Student: The target is a DUF4442 domain-containing protein from Bacteroidota.

Target sequence: MLNKLPAAFFAGLRIEFFNETKAAVAVKQKWFNKNPFGSVYFAVLTMAAEMSTGVLCMANIYKRNPAVSMLVIKTEAVFYKKATGKILFTCLNGTAITALIDDAIATGEGRTIACQSTGRNEAGEIVAEIYCTWSFKVKTIKQ

Starting minibinder: DDDDEDEEYKEFKEVEAELQEAYDNGNEEKVVEIVMKTAKESDNEDIISYAFFIAMQMLSSEENQ

Modelled complex:
Amino acid sequence: MLNKLPAAFFAGLRIEFFNETKAAVAVKQKWFNKNPFGSVYFAVLTMAAEMSTGVLCMANIYKRNPAVSMLVIKTEAVFYKKATGKILFTCLNGTAITALIDDAIATGEGRTIACQSTGRNEAGEIVAEIYCTWSFKVKTIKQ
Amino acid sequence: DDDDEDEEYKEFKEVEAELQEAYDNGNEEKVVEIVMKTAKESDNEDIISYAFFIAMQMLSSEENQ
């Protein structure tokens, strides 16, 4: 059961844009206005960053033949500044993900990639860099 | 206002139910299909974001980290 569904909804996570090459996920500013401590929780920032990498991965495995599975195996974060206001997490790893999946399909071998999501405030300052390592495996057909 | 919330709530519950069924069956390909279809068909950005968030939780919970 997904116990975090209400938290994500109230945190105001929103996909701002995605395609196969990039994805951006925002944490909505309204929670900042109601919390004078300016505390966008670490878990919320991590959720937004992971979402930006996962959306991009999903867009890249969608309709692949043979099917490709995806699984997060590691998350790491570096925080540089207090995250206040609207924070936008952008992952630009789409081309690398596409190439990795093409290679996995061509070889039948599993592959992993560390995807970087960069969180920026409204002033354009980097507040966090979050890395999600995704594992991809090609579903094989046994003879 | 209640009508608007009821309709949005209904759409949330429908997407949630489809994703839950796919997850319960271990069908990750279906989870991805549902969220990509939702992104194409829904006019509600909150529902689209919600669908992807659920899928992320399902995929993350499948790992042993």

All structures and outcomes here are computed predictions, with no measurement of binding behind them.

What happens when the binder takes F12Y, E45S and M56A?

Tutor: Predicted affinity falls sharply. M56, on the binder's third helix, lies against target E50, M51, G54, M58 and W134, whereas alanine only grazes M58. Binder position 12 also loses its contact with target F9, and position 45 trades a salt bridge to target R14 for a hydrogen bond. The emptied pocket is a likely cause, though the mutations are not separated.

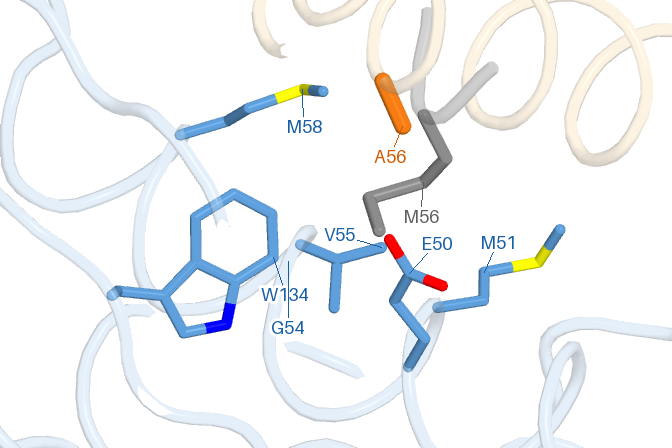
M56A beside target E50, M51, G54, M58 and W134, with the old side chain gray, the new one orange and target residues blue. Each close-up shows one of several predicted models, with close polar atoms joined by dashes; a bond that most other predictions lack is treated as absent in the text.

Student: Back on the starting design, what about E16A, S49T and M56L?

Tutor: This mutant is predicted to be tolerated, with no real gain, though the binder shifts on the target. Leucine still reaches target M51, G54, M58 and W134, so it seems a fair hydrophobic substitute for methionine. Binder T49 keeps serine's hydrogen bond to the backbone of target I15 and adds packing around it. Binder position 16 makes no lasting contact.

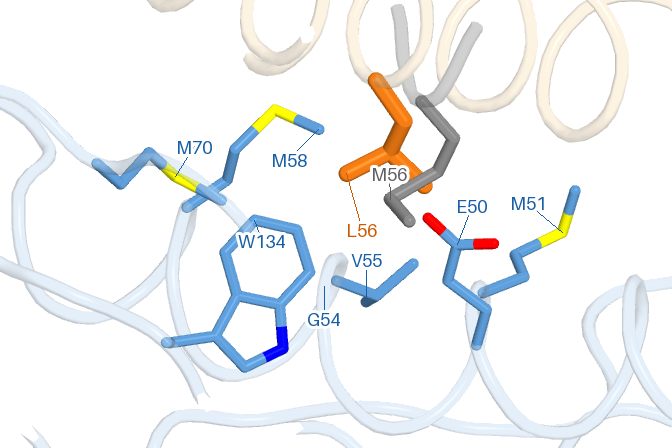
M56L among target E50, M51, G54, M58 and W134.

Student: And E16R, E45L and A55S?

Tutor: Predicted affinity is essentially unchanged, so the start remains the running best. Binder L45 gives up the salt bridge to target R14, which suggests that this pairing is dispensable. Binder S55 rests on target M58 as alanine does, and binder R16 stays clear of the target.

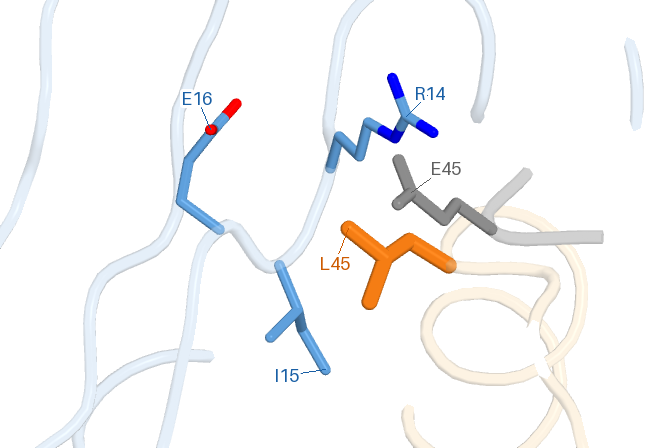
E45L near target R14, I15 and E16.

Student: How do E14R, E45K and S49T fare?

Tutor: They are predicted to be advantageous, and all three enter the running best. With its charge reversed, binder position 45 forms a salt bridge with target E16 and a hydrogen bond to its backbone, while lying against target R14. Binder T49 keeps the backbone hydrogen bond to target I15 and, with an extra methyl group, nestles among F10, L13, R14, I15 and M51. Binder R14 has no stable contact. A closer fit along this target strand probably explains the gain, but no single mutation can be credited.

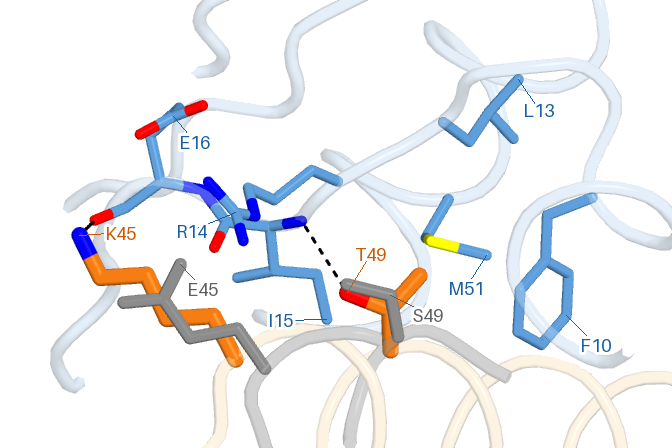
S49T and E45K with target F10, L13, R14, I15, E16 and M51.

Student: What do E8T, F52L and A55Q do to that design?

Tutor: The mutant is far inferior by the score. Binder L52 exchanges target F18 for M51 while keeping I15, V55 and M58. Binder Q55 still meets target M58, binder T49 loses its packing against target I15, and binder position 8 is off the interface. A larger polar residue at 55 may sit poorly against a hydrophobic surface, but the contacts do not settle the cause.

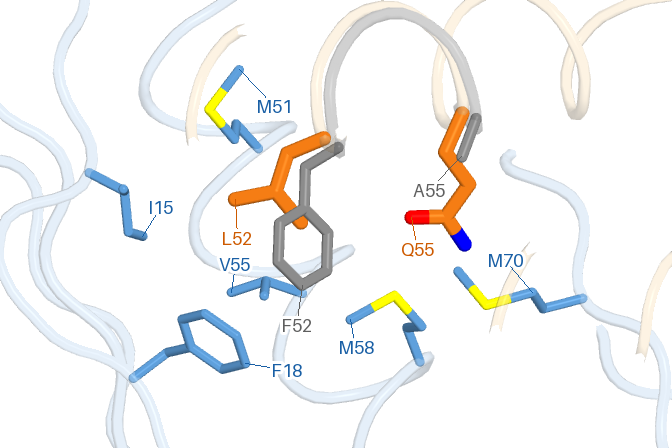
F52L and A55Q with target I15, F18, M51, V55 and M58.

Student: What comes of Y9M with M36L?

Tutor: Predicted affinity falls. On the binder's second helix, L36 keeps target A59 and Y62 and adds F18, while binder M9 only brushes target N3. Elsewhere, binder F53 loses target M47. These modest changes offer no clear explanation.

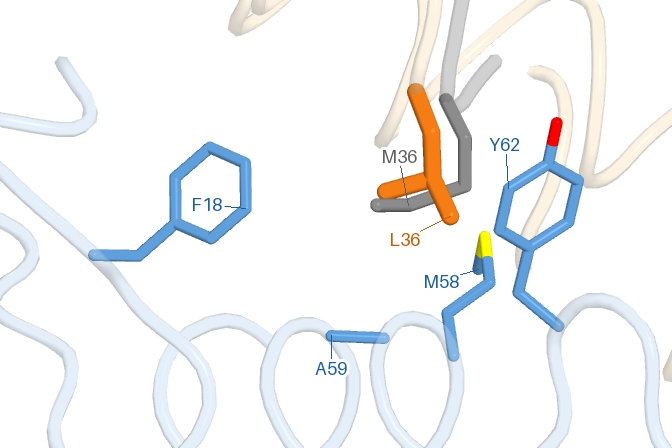
M36L beside target F18, A59 and Y62.

Student: Suppose the mutations are M36E and M56Y.

Tutor: That pair is predicted to be severely damaging. Binder Y56 hydrogen-bonds to target E50 and touches V72 and W134, but leaves M51 and G54, and the binder repositions. Binder E36 hydrogen-bonds to the backbone of target A59, yet puts a charge on a largely nonpolar patch. Either the ring's bulk or the cost of burying that charge could outweigh the new hydrogen bonds.

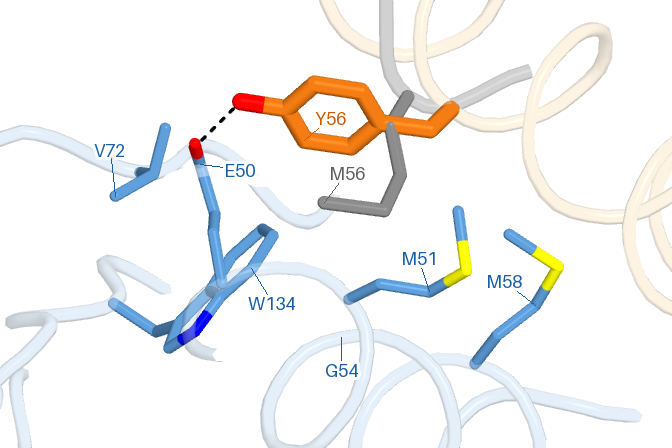
M56Y among target E50, M51, G54, V72 and W134.

Student: What about A55V and M56I?

Tutor: By the score, this mutant is inferior to the running best. Binder V55 stays on target M58. Binder I56 keeps target M51 and G54 and picks up M58, but no longer reaches E50 or W134. Both new residues branch close to the backbone, which helices tend to disfavor, so shape may matter more than the lost contacts.

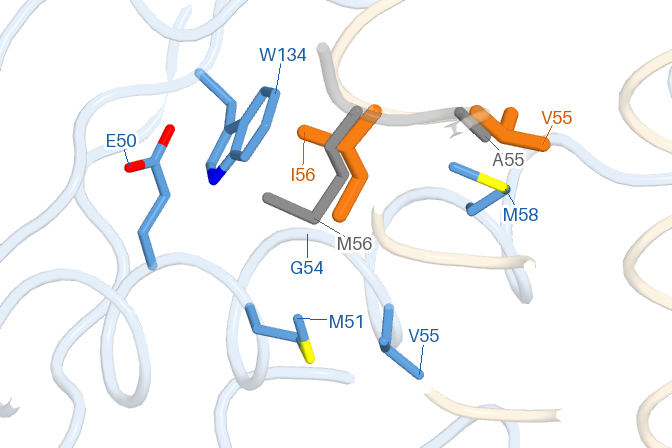
M56I and A55V with target E50, M51, G54, M58 and W134.

Student: How does the mutant with F52V and S60Q compare?

Tutor: Predicted affinity rises, making it the new running best. Binder S60 hardly reaches target L71 and V72, but the longer glutamine lies against L71 and hydrogen-bonds to the backbone of V72. Binder V52 keeps target I15 and V55, gains M51, and gives up F18 and M58. The added hold on the target strand is a plausible source of the gain, though the mutations come together. Position 52 evidently needs no aromatic ring, which casts more suspicion on A55Q in the earlier F52L mutant.

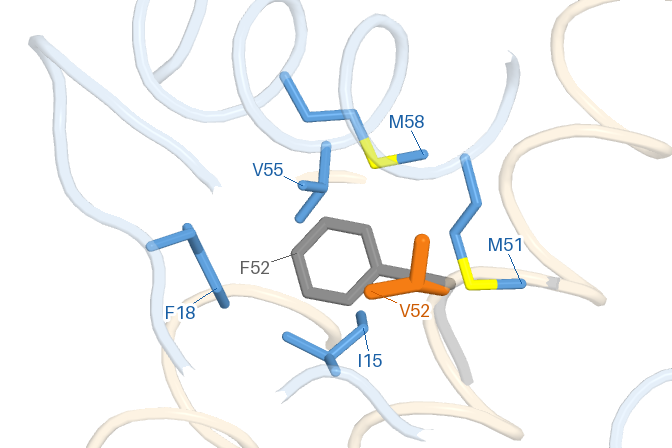
F52V with target I15, F18, M51, V55 and M58.

Student: From there, what do M56H and Q60L do?

Tutor: They are predicted to be damaging. Binder L60 touches target V72, but its side chain cannot form the backbone hydrogen bond. The more polar, rigid H56 keeps target E50, M51 and W134 while losing G54 and M58. Either change could account for the decline.

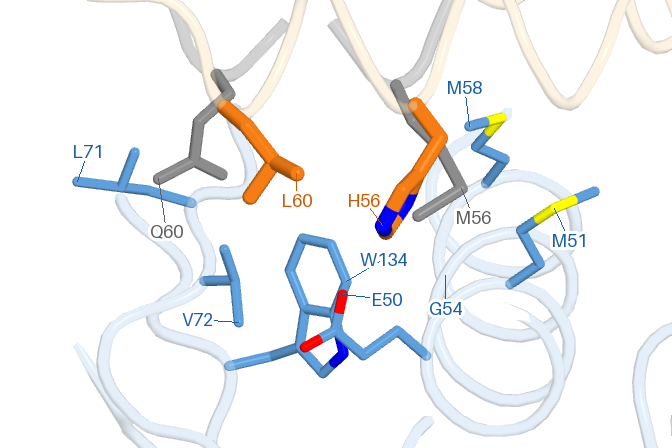
M56H and Q60L with target E50, M51, G54, M58, L71, V72 and W134.

Student: And D2S, M36L and F53H?

Tutor: The mutant is level with the running best by the score. Binder F53 sits against target A7, A8 and M51, whereas histidine only skims F10 and M51. Binder L36 keeps target F18 and Y62 but loses A59, and binder S2 lies in a loop without lasting contact. New contacts elsewhere, such as binder Q60 with target W134, may offset the losses.

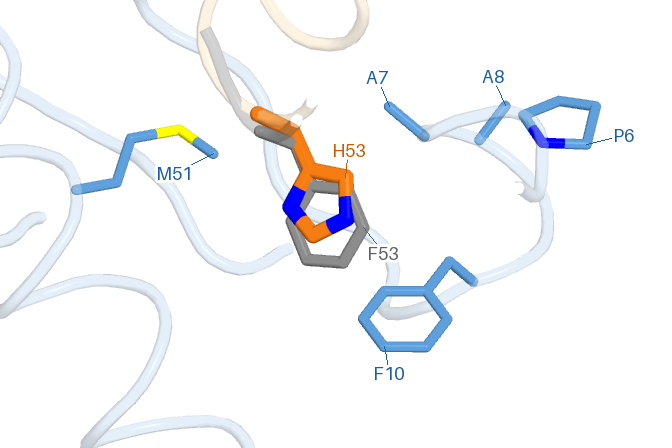
F53H near target A7, A8, F10 and M51.

Student: What if F53H comes with I54L?

Tutor: Predicted affinity holds steady. Binder H53 retains only a faint contact with target M51, and position 54 has no consistent partner before or after. The phenylalanine's packing on target A7 and A8 therefore seems to contribute little.

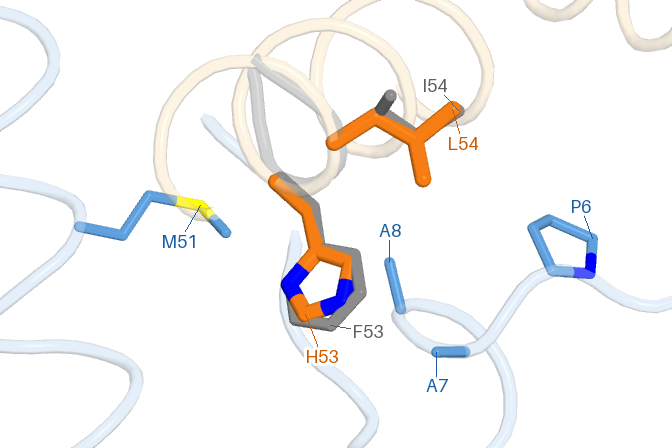
F53H and I54L with target P6, A7, A8 and M51.

Student: And F12M together with F53H?

Tutor: These are predicted to be tolerated, without improving on the running best. Binder H53 just grazes target A7 and M51. Binder F12 touches target F9 in the starting design, but by this stage neither it nor methionine holds a contact.

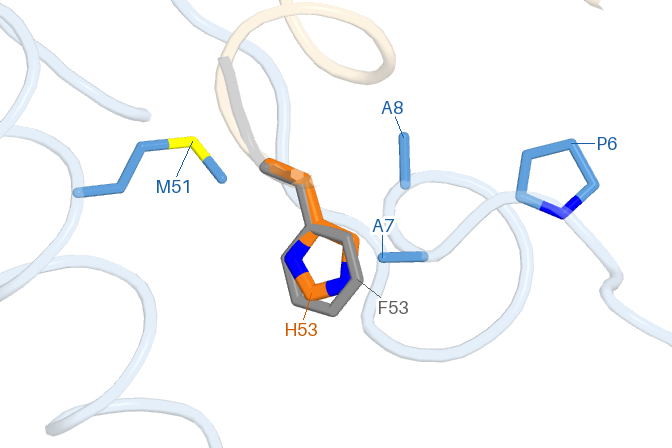
F53H beside target P6, A7, A8 and M51.

Student: How about F53H with M56L?

Tutor: There is no appreciable change in predicted affinity. Binder H53 now rests on target P6 and A8. Binder L56 keeps target M51, G54 and M58 but loses E50 and W134. Isoleucine has those same partners in an inferior mutant, which points to its branching, or the accompanying A55V, as the trouble there.

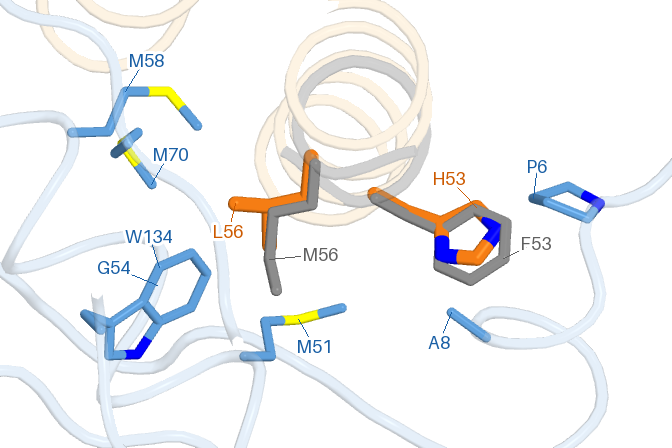
M56L and F53H with target P6, A8, M51, G54, M58 and W134.

Student: What is the result of Q20K, Y50L and M56A?

Tutor: Predicted affinity falls steeply. Alanine again vacates the pocket filled by binder M56, leaving a marginal contact with target M58. Binder position 50 moves from target L5 and P6 to F9, and binder K20 is off the interface. Both mutants containing M56A do very poorly with different companions, so the lost packing is the likeliest cause.

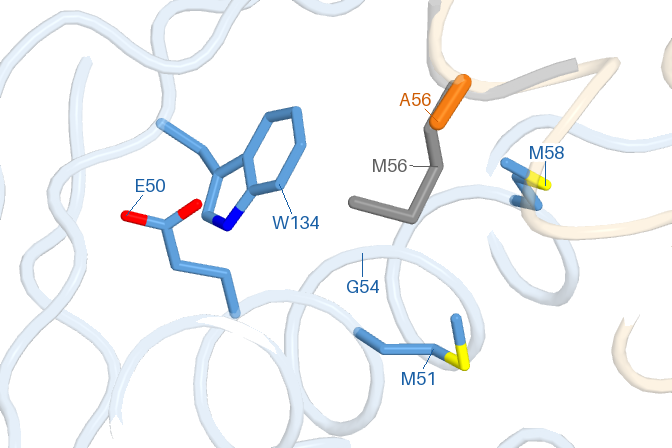
M56A among target E50, M51, G54, M58 and W134.

Student: What do Y50F and S61D give?

Tutor: A mutant neither superior nor inferior by the score. Without the hydroxyl, binder F50 keeps target P6 and exchanges L5 for F10, apparently an even trade. Binder position 61 does not engage the target as either residue.

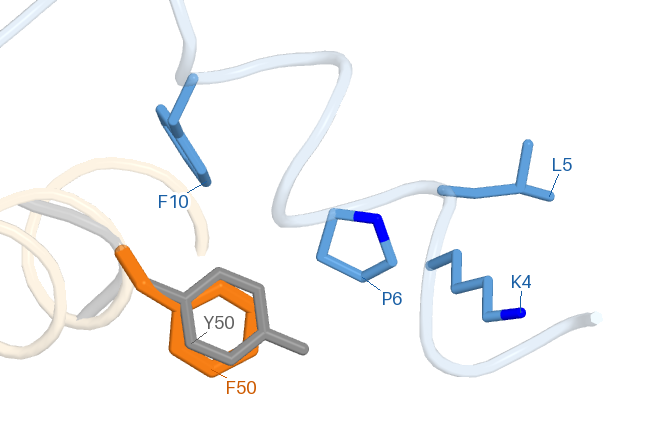
Y50F near target K4, L5, P6 and F10.

Student: And E16Q, A39Q and Y50V?

Tutor: The set is predicted to be tolerated, and the running best stands. The smaller binder V50 still touches target P6, so a ring appears optional there. Binder Q39 stays against target F18 and adds a hydrogen bond to its backbone, without net benefit. Binder position 16 loses a glancing contact with target K4, and binder M56 loses target M58.

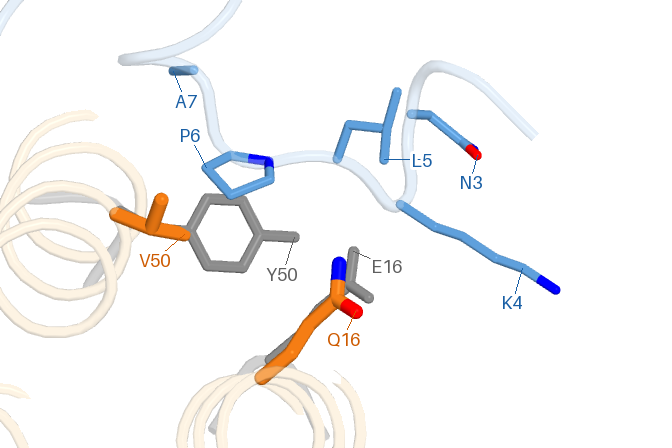
Y50V and E16Q with target N3, K4, L5, P6 and A7.

Student: What about M36L and F53H as a pair?

Tutor: Predicted affinity stays about the same, although the binder settles differently. Binder L36 keeps target F18 and Y62 without A59, and binder H53 leaves target A7, A8 and M51 for F10. M36L is thus tolerated twice alongside F53H, so its earlier setback may reflect Y9M or the different background.

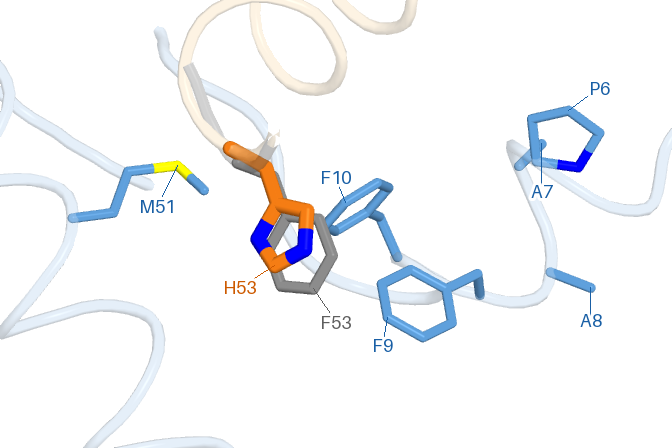
F53H with target A7, A8, F9, F10 and M51.

Student: Which design is best overall?

Tutor: The one carrying E14R, E45K, S49T, F52V and S60Q. It is far superior to the start by the score, and its interface is predicted with confidence.

Final sequence: DDDDEDEEYKEFKRVEAELQEAYDNGNEEKVVEIVMKTAKESDNKDIITYAVFIAMQMLQSEENQ

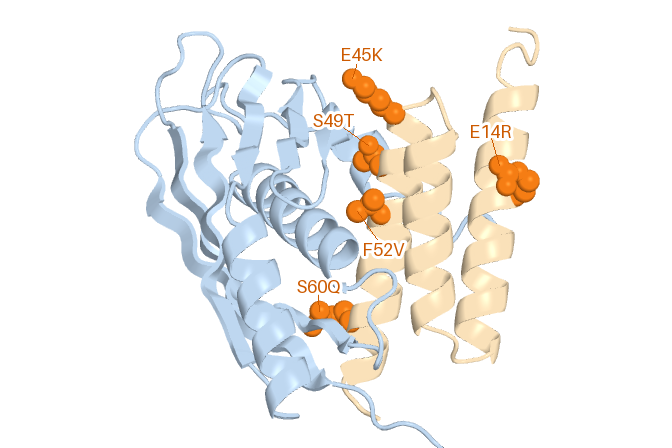
The final complex, with the target pale blue, the binder pale orange and side chains that differ from the start as orange spheres.

Student: So what does this target want from a binder?

Tutor: The predictions favor a hydrophobic center with polar anchors on either side. Binder V52, A55, M56 and L59 cover the target helix bearing M51, G54, V55 and M58, while binder V32, V35, M36 and A39 extend the patch across target F18, M58 and Y62. Position 56 appears the most demanding and prefers methionine or leucine. Valine suffices at 52, and 55 seems best kept small.

At one end of the third helix, the favored combination is K45, paired with target E16, and T49, bonded to the backbone of target I15, with binder D46 forming a salt bridge to target R14. At the other, Q60 reaches the backbone of target V72. Binder positions 50 and 53 are more forgiving, accepting phenylalanine or valine at 50 and histidine at 53.

The predictions argue against alanine, tyrosine, histidine or isoleucine at 56, glutamine or valine at 55, glutamate at 36 and leucine at 60, though each of these warnings rests on mutants with more than one change.